# Reshaping a minibinder against dephospho-CoA kinase

On the GTP-dependent dephospho-CoA kinase of Pyrobaculum neutrophilum, a short strand and its flanking loops lie beside a group of helices, forming a surface of aliphatic, aromatic and charged side chains. A 75-residue minibinder covers it, mainly with its first helix and second strand. All structures and outcomes here are computed rather than measured, so real binding may differ.

Target sequence: MRCLRIRERRDLFAFPYPIAVWREPPRSLEVVSDLALSYGVEHIYTVGDVVTKNFLDYGVTPTSAAVDEKTRRGLPVEQHRKFQRVIKVVNPPGYITEEAWAAVEEAVGGGVLIKVEGEEDMLALAFIKMAPPRSLVVYGHYKGALIAVMVDWYRDAIDRLLQYLEKC

Starting binder: MAEKIKELHEKLFEVVKEVREEAKSKEEFKKLLKDRAREAQKESGLKDVSITVKVFGEGDKYNYSIDIVLSEEKQ

Co-folded model of the target and the binder:
């Protein structure tokens, strides 16, 4: 897919927050796990070091995940072994590069840890776009909530959000 | 609880479809969506769940989000 980036006029863009869980771990993970079971979710994708670590600490291995290499609160090296492959990509802040799209396309098949040089948060949009039916994408809200997106219900909304990004 | 949240989510998708066909402006879209989402939440019977409607953008170019918000509950 084509490189996309946040426009200079960012007031037209908003990150989706379809289910916001304002609870502390591990309670937030209990809620998300219960929702996943109720919805018949077959795949969970996590974006962000803290979210991914919290899932692994809770005993739930994401189908695939994306983290950056630069956070001091990042995923411990031994937890990388929960994934079959590590893919490294460069993804500047506010971008979804062609390299990032390709990595997510592979990661939706499972067993992949994407290690991002740059910022991984925009990859949540790529996961929401590319994940198969019955997938849940989970990432952190900057104010502390856990955000969960059931992709089946967000197919139209994700395309609208991507239209607010510009080609690069 | 989880099953009722799923049913609410499904109902909200129907609400969005209806409001998209009826609304003739961003302001009307936001008002109708808020009103009908509140009705759906009340019908669900869920007490520790709220719905936040956000509409972003200017004029004809706008986007939206409907969040099912699960807050910390004391009881």
């Amino acid at each position: 897919m084509r490189c996309l980036r946040i426009r200079e006029r960012r007031d037209l863009f908003a990150f989706p927050y379809p289910i916001a869980v304002w609870r502390e771990p591990p309670r937030s993970l209990e809620v998300v796990s219960d929702l996943a079971l109720s919805y018949g979710v077959e795949h969970i994708y996590t974006v962000g070091d803290v979210v991914t670590k919290n899932f692994l600490d809770y005993g739930v291995t994401p189908t695939s995940a994306a983290v950056d290499e630069k956070t001091r609160r990042g995923l411990p090296v031994e937890q990388h072994r929960k994934f079959q492959r590590v893919i490294k990509v460069v993804n500047p802040p506010g971008y979804i590069t062609e390299e990032a799209w390709a990595a997510v396309e592979e990661a939706v098949g499972g067993g992949v840890l994407i290690k991002v040089e740059g910022e991984e948060d925009m990859l949540a949009l790529a996961f929401i776009k590319m994940a198969p039916p019955r997938s849940l994408v989970v990432y952190g809200h900057y104010k502390g909530a856990l955000i969960a997106v059931m992709v089946d219900w967000y197919r139209d909304a994700i395309d609208r959000l991507l239209q607010y990004l510009e080609k690069c | 609880m989880a099953e009722k949240i799923k049913e609410l989510h499904e109902k909200l998708f129907e609400v969005v479809k209806e409001v998209r066909e009826e609304a003739k402006s961003k302001e009307e879209f936001k008002k109708l969506l808020k009103d009908r989402a509140r009705e759906a939440q009340k019908e669900s019977g869920l007490k520790d769940v709220s719905i936040t409607v956000k509409v972003f953008g200017e004029g004809d170019k706008y986007n939206y989000s409907i969040d099912i918000v699960l807050s910390e509950e004391k009881q």

## Lys6→Asn/Glu10→Leu/Phe13→Tyr

With Lys6→Asn/Glu10→Leu/Phe13→Tyr, the predicted interaction is undermined. In the starting binder's first helix, Lys6 rests against the target's Tyr39, while Phe13 meets its Trp153 and Glu10 grazes it. The variant cannot be placed reliably, so contacts cannot explain the loss. The starting design remains the current lead.

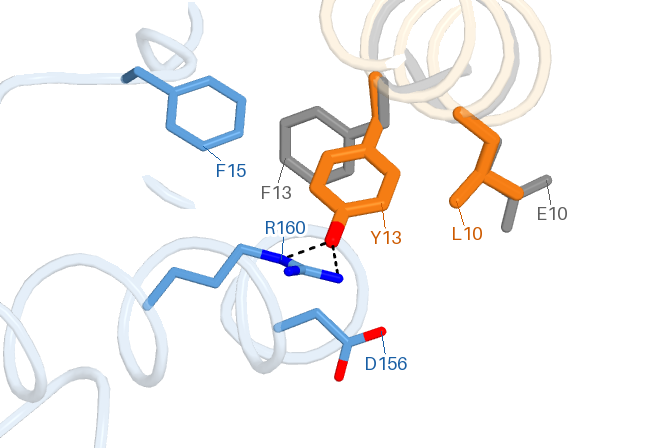
Phe13→Tyr and Glu10→Leu, with the old binder laid onto the new pose, old side chains gray, new ones orange and target Phe15, Asp156 and Arg160 blue. These views use one predicted model apiece and draw its polar contacts as dashes; a bond that most other predictions lack is treated as absent in the text.

## Ala2→Gly

Should Ala2→Gly be made, recognition is expected to improve. At the start of the first helix, alanine touches target Asp34 and Leu35. Glycine instead makes a backbone hydrogen bond to Asp34, and binder Glu3 gains one to target Ser38. Losing the methyl group may let the helix settle closer. The change is kept.

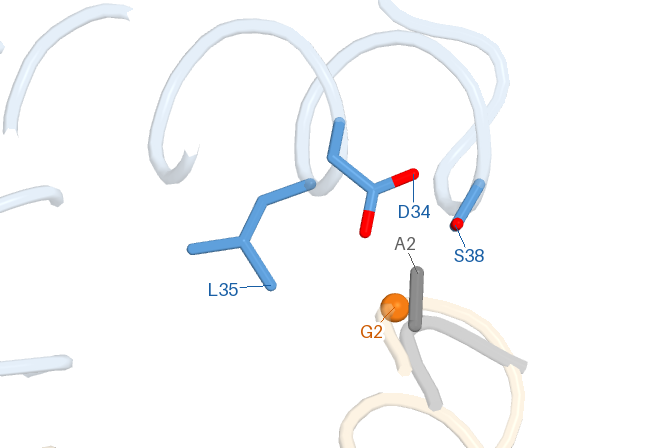
Ala2→Gly beside target Asp34, Leu35 and Ser38.

## Glu10→Lys

Versus the current lead, the Glu10→Lys variant is predicted to be the stronger binder. Both side chains lie against target Trp153, but lysine's long, positively tipped chain may suit an aromatic ring better. Farther away, binder Glu72 gains a salt bridge to target Arg27. This variant becomes the current lead.

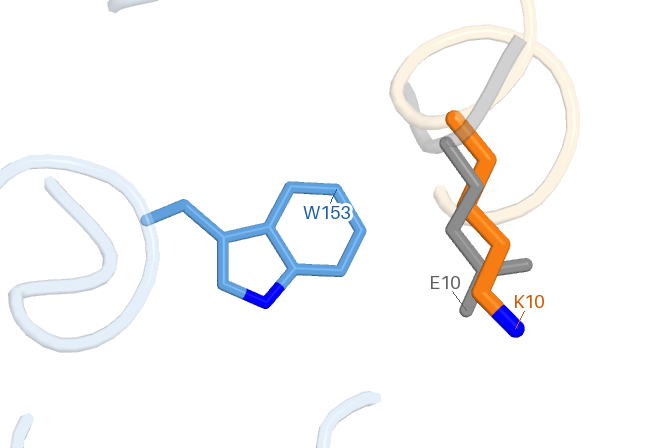
Glu10→Lys beside target Trp153.

## Lys6→Val

Modelled binding after Lys6→Val is worse than that of the current lead. Lysine contacts target Tyr39 and hydrogen-bonds to the Ser38 backbone. Valine touches both, plus Trp153, without that bond. Its branched shape may also suit the helix poorly. Lysine stays.

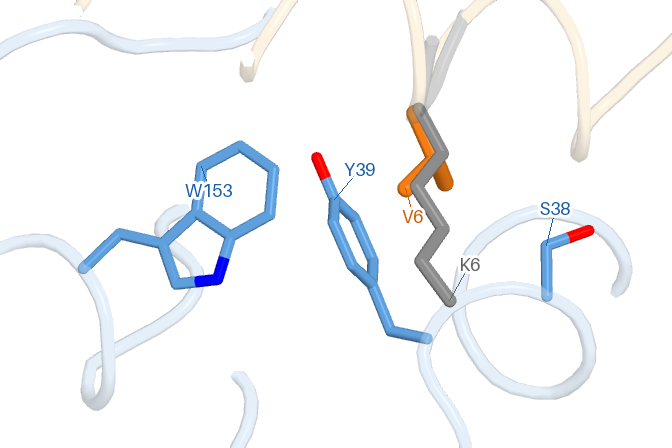
Lys6→Val among target Ser38, Tyr39 and Trp153.

## Phe13→Lys/Asp67→Met/Leu70→Ile

Per the model, Phe13→Lys/Asp67→Met/Leu70→Ile probably boosts affinity. In the helix, Lys13 keeps phenylalanine's contact with target Tyr17 and adds Trp153. On the second strand, Met67 reaches target Ala20 as well as Pro18. Ile70 retains backbone bonds to target Ala20 and Trp22 while nestling against Ile19 and Val21.

Better nonpolar contact is a plausible cause, though no single change can take the credit. All three carry forward.

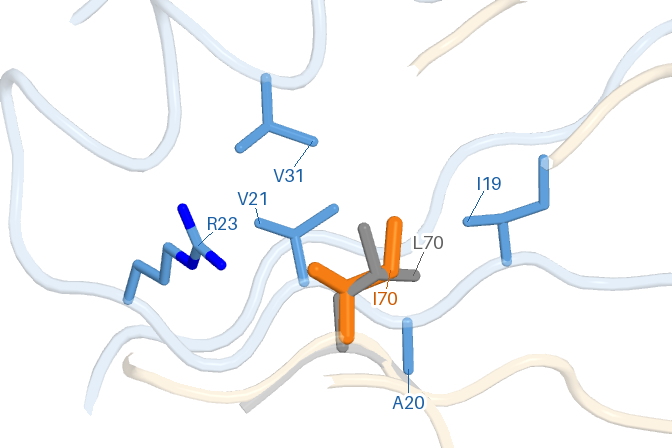
Leu70→Ile with target Ile19, Ala20, Val21, Arg23 and Val31.

## Glu72→His

Glu72→His may leave the binder about as potent as the current lead in predicted binding. In the binder's tail, glutamate touches target Arg23, bonds to the Glu24 backbone and pairs with Arg27. Histidine only brushes Trp22 and Arg23, but binder Glu73 takes over the salt bridge, perhaps compensating. The change is not kept.

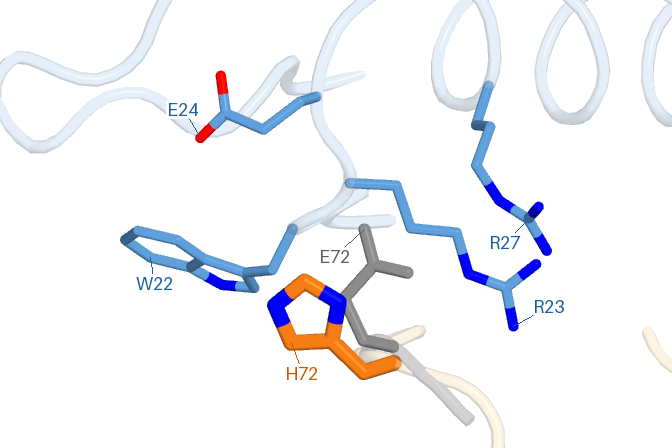
Glu72→His near target Trp22, Arg23, Glu24 and Arg27.

## Glu3→Thr/Phe56→Trp/Ile68→Tyr

Due to Glu3→Thr/Phe56→Trp/Ile68→Tyr, the modelled interaction is severely undermined. Thr3 keeps the backbone bond to target Ser38 but loses glutamate's snug contact. Trp56, on the first strand, newly reaches target Ala14. Tyr68 preserves the strand pairing and adds contact with target Tyr17 and Ile19.

Meanwhile binder Ile5 and His9 lose target Leu35 and Ile19, respectively, suggesting that added bulk displaces the helix. The current lead stands.

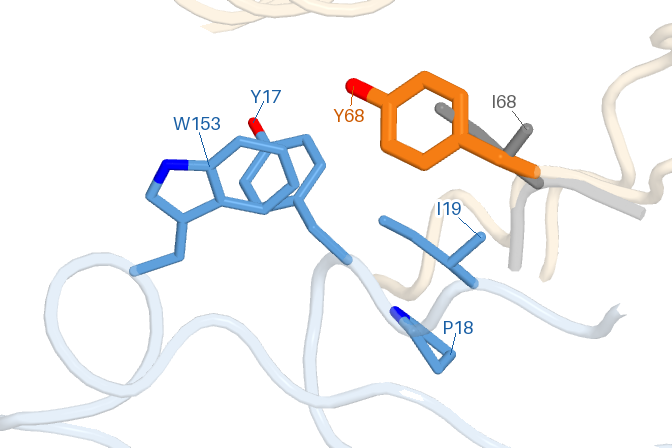
Ile68→Tyr among target Tyr17, Pro18, Ile19 and Trp153.

## Gly2→Ala/Met67→Glu/Ile70→Leu

Should Gly2→Ala/Met67→Glu/Ile70→Leu be made, recognition is predicted to deteriorate sharply. With alanine back, the binder's first residues lose their backbone bonds to target Asp34 and Ser38. Glu67 and Leu70 keep their predecessors' partners, although glutamate puts a charge against the target's nonpolar Pro18 and Ala20. Either effect could contribute, and the variant is dropped.

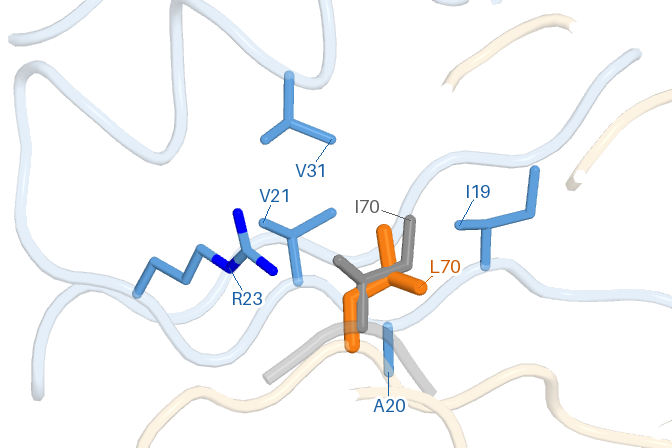
Ile70→Leu with target Ile19, Ala20, Val21, Arg23 and Val31.

## Lys13→Tyr/Phe56→Tyr/Asn63→Gly

Versus the current lead, Lys13→Tyr/Phe56→Tyr/Asn63→Gly is predicted to give a much weaker binder. Tyr13 keeps lysine's partners, and Tyr56 gains target Ala14, Leu161 and Tyr164. Gly63, however, gives up asparagine's hydrogen bonds to target Arg160 and Tyr164 and may loosen the second strand. The effects cannot be separated here, and none of the changes is kept.

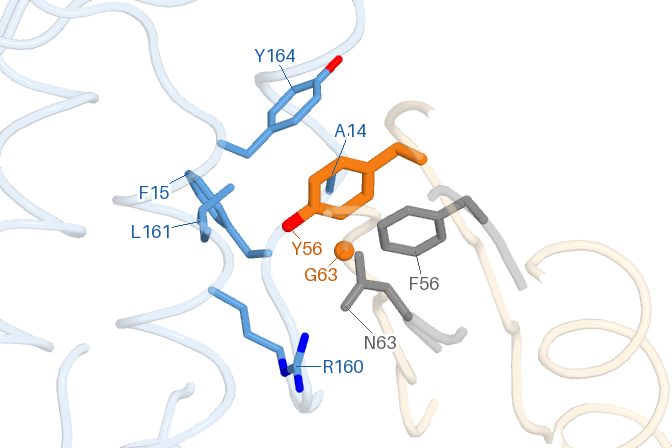
Phe56→Tyr and Asn63→Gly near target Ala14, Phe15, Arg160, Leu161 and Tyr164.

## Lys54→Ser

Computed binding after Lys54→Ser is on par with that of the current lead. Neither residue at this first-strand position steadily touches the target, which probably explains the tie. Lysine stays.

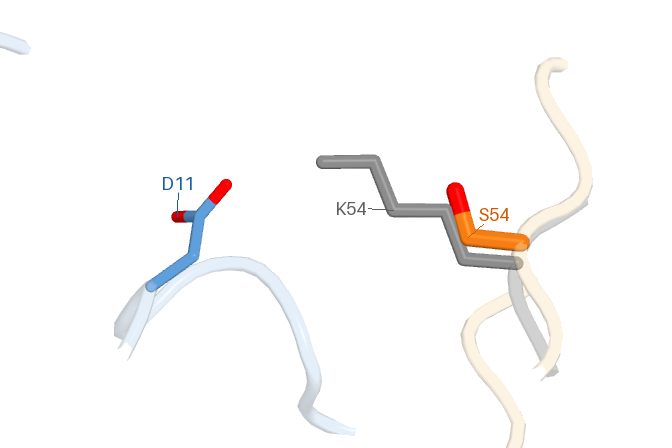
Lys54→Ser near target Asp11.

## Lys34→Glu

Per the model, Lys34→Glu probably does little to affinity. This position in the binder's second helix has no lasting target contact with either charge. Some contacts shift elsewhere, and the current lead stands.

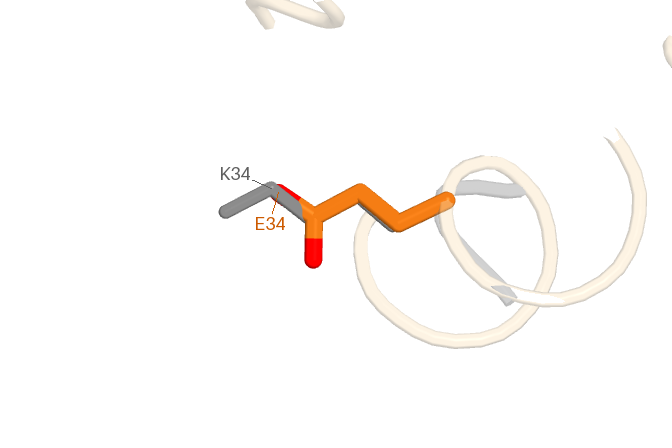
Lys34→Glu, with no target residue close enough to draw.

## Met1→Arg/Val16→Leu/Ile66→Gly

Met1→Arg/Val16→Leu/Ile66→Gly is expected to render the binder far less potent at binding than the current lead. Beforehand, Met1 touches target Val31 and bonds to Asp34, Val16 grazes target Tyr17, and Ile66 leans on that ring while pairing with the target's Pro16 backbone. Glycine might destabilize the strand, but the variant has no dependable placement to confirm this. It is set aside.

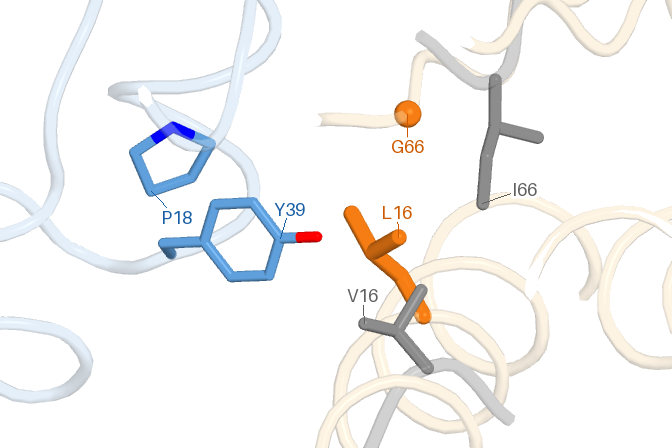
Ile66→Gly and Val16→Leu near target Pro18 and Tyr39, with the old binder laid onto the new pose.

## Ile70→Phe

Due to Ile70→Phe, the predicted interaction is greatly weakened. The ring keeps isoleucine's contacts and extends to target Arg23 and Val31, yet binder Met1 and Glu3 lose their backbone bonds to target Asp34 and Ser38. The larger side chain may wedge the helix tip away. Isoleucine stays.

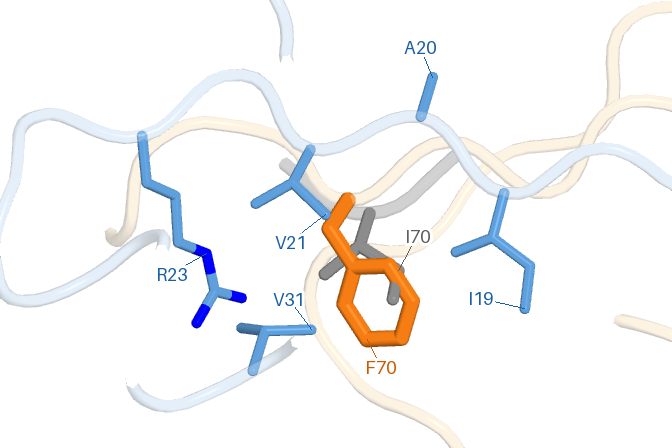
Ile70→Phe with target Ile19, Ala20, Val21, Arg23 and Val31.

## Phe56→Tyr

Should Phe56→Tyr be made alone, recognition is expected to continue largely unaltered. Phenylalanine has no steady partner, whereas tyrosine hydrogen-bonds to target Asp11 and touches Ala14, with no evident benefit. The change is not kept, but its neutrality suggests that the earlier loss with Tyr56 involved its companion changes.

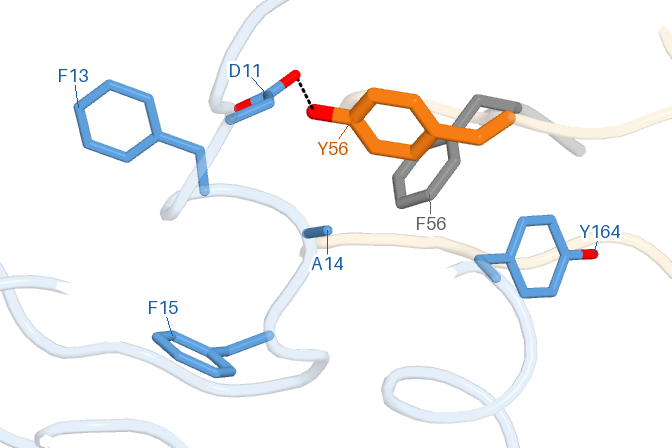
Phe56→Tyr near target Asp11, Phe13, Ala14, Phe15 and Tyr164.

## Lys6→Phe

Versus the current lead, the Lys6→Phe variant is modelled as an about equally good binder. The bond to target Ser38 disappears, but the ring lies against Tyr39 and Trp153, and aromatic contact may make up the difference. Lysine is retained.

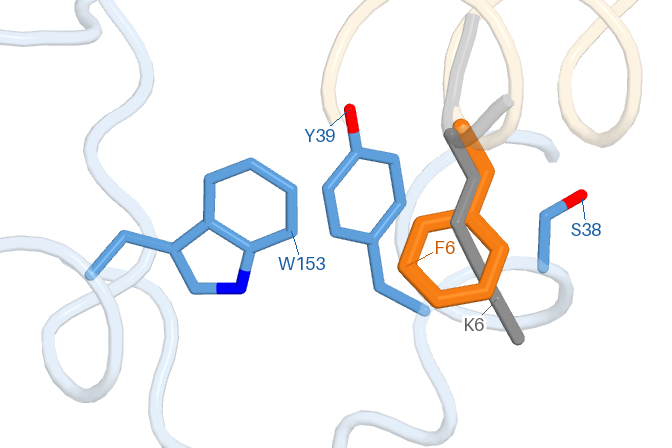
Lys6→Phe among target Ser38, Tyr39 and Trp153.

## Lys6→Leu/Tyr64→Thr/Glu72→Tyr

Predicted binding after Lys6→Leu/Tyr64→Thr/Glu72→Tyr is worse than that of the current lead. Leu6 trades the bond to target Ser38 for contact with Trp153. On the second strand, Tyr64 covers target Pro16 and hydrogen-bonds to Tyr17, whereas threonine scarcely reaches Pro16. Tyr72 lies along target Trp22 through Glu24 but forfeits the Arg27 salt bridge. The losses seem to outweigh the gains, and the variant is dropped.

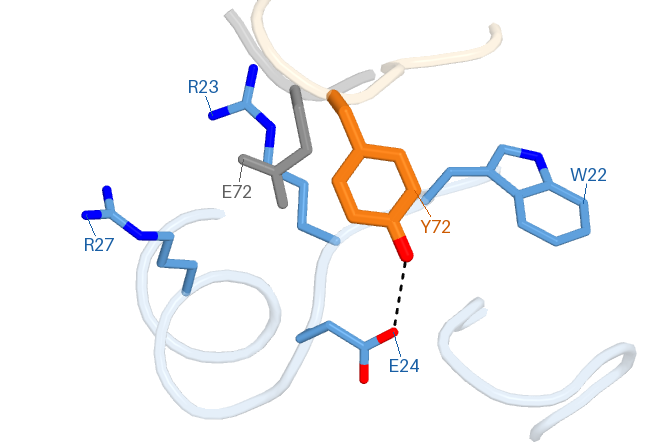
Glu72→Tyr beside target Trp22, Arg23, Glu24 and Arg27.

## Lys6→Glu

Per the model, Lys6→Glu probably lowers affinity. Glutamate still touches target Tyr39 but cannot donate lysine's hydrogen bond to the Ser38 backbone, and it has no ring that might compensate. Binder His9 also loses its contact with target Ile19 and its bond to Tyr39. Lysine stays.

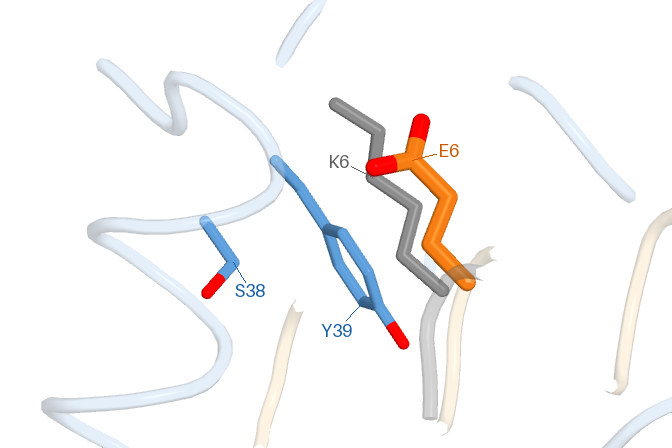
Lys6→Glu beside target Ser38 and Tyr39.

## What this target wants

The best design carries Ala2→Gly/Glu10→Lys/Phe13→Lys/Asp67→Met/Leu70→Ile. It is predicted to bind far better than the start, with moderate confidence in its interface.

Final binder: MGEKIKELHKKLKEVVKEVREEAKSKEEFKKLLKDRAREAQKESGLKDVSITVKVFGEGDKYNYSIMIVISEEKQ

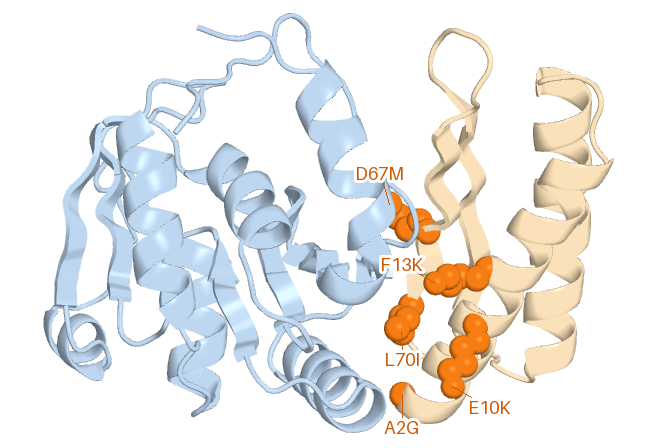
The final complex, with the target pale blue, the binder pale orange and side chains that differ from the start as orange spheres.

The predictions favor a binder strand whose positions 66, 68 and 70 pair with the target backbone from Pro16 to Trp22. Isoleucine fills all three in the best design, alongside nonpolar Met67, hydrogen-bonding Asn63 and aromatic Tyr64, though of these only position 70 is varied alone.

In the binder's helix, they favor glycine at 2, close to target Asp34, and lysine at 10 against target Trp153, with His9 and Lys13 also meeting the target's aromatic rings. Binder position 6 accepts lysine or phenylalanine, while 34, 54, 56 and 72 tolerate the single changes tried.

The predictions argue against valine or glutamate at 6, phenylalanine at 70 and, less certainly, tyrosine at 68 or glycine within the second strand. Extra contact along that strand appears useful only while the helix stays seated beside it.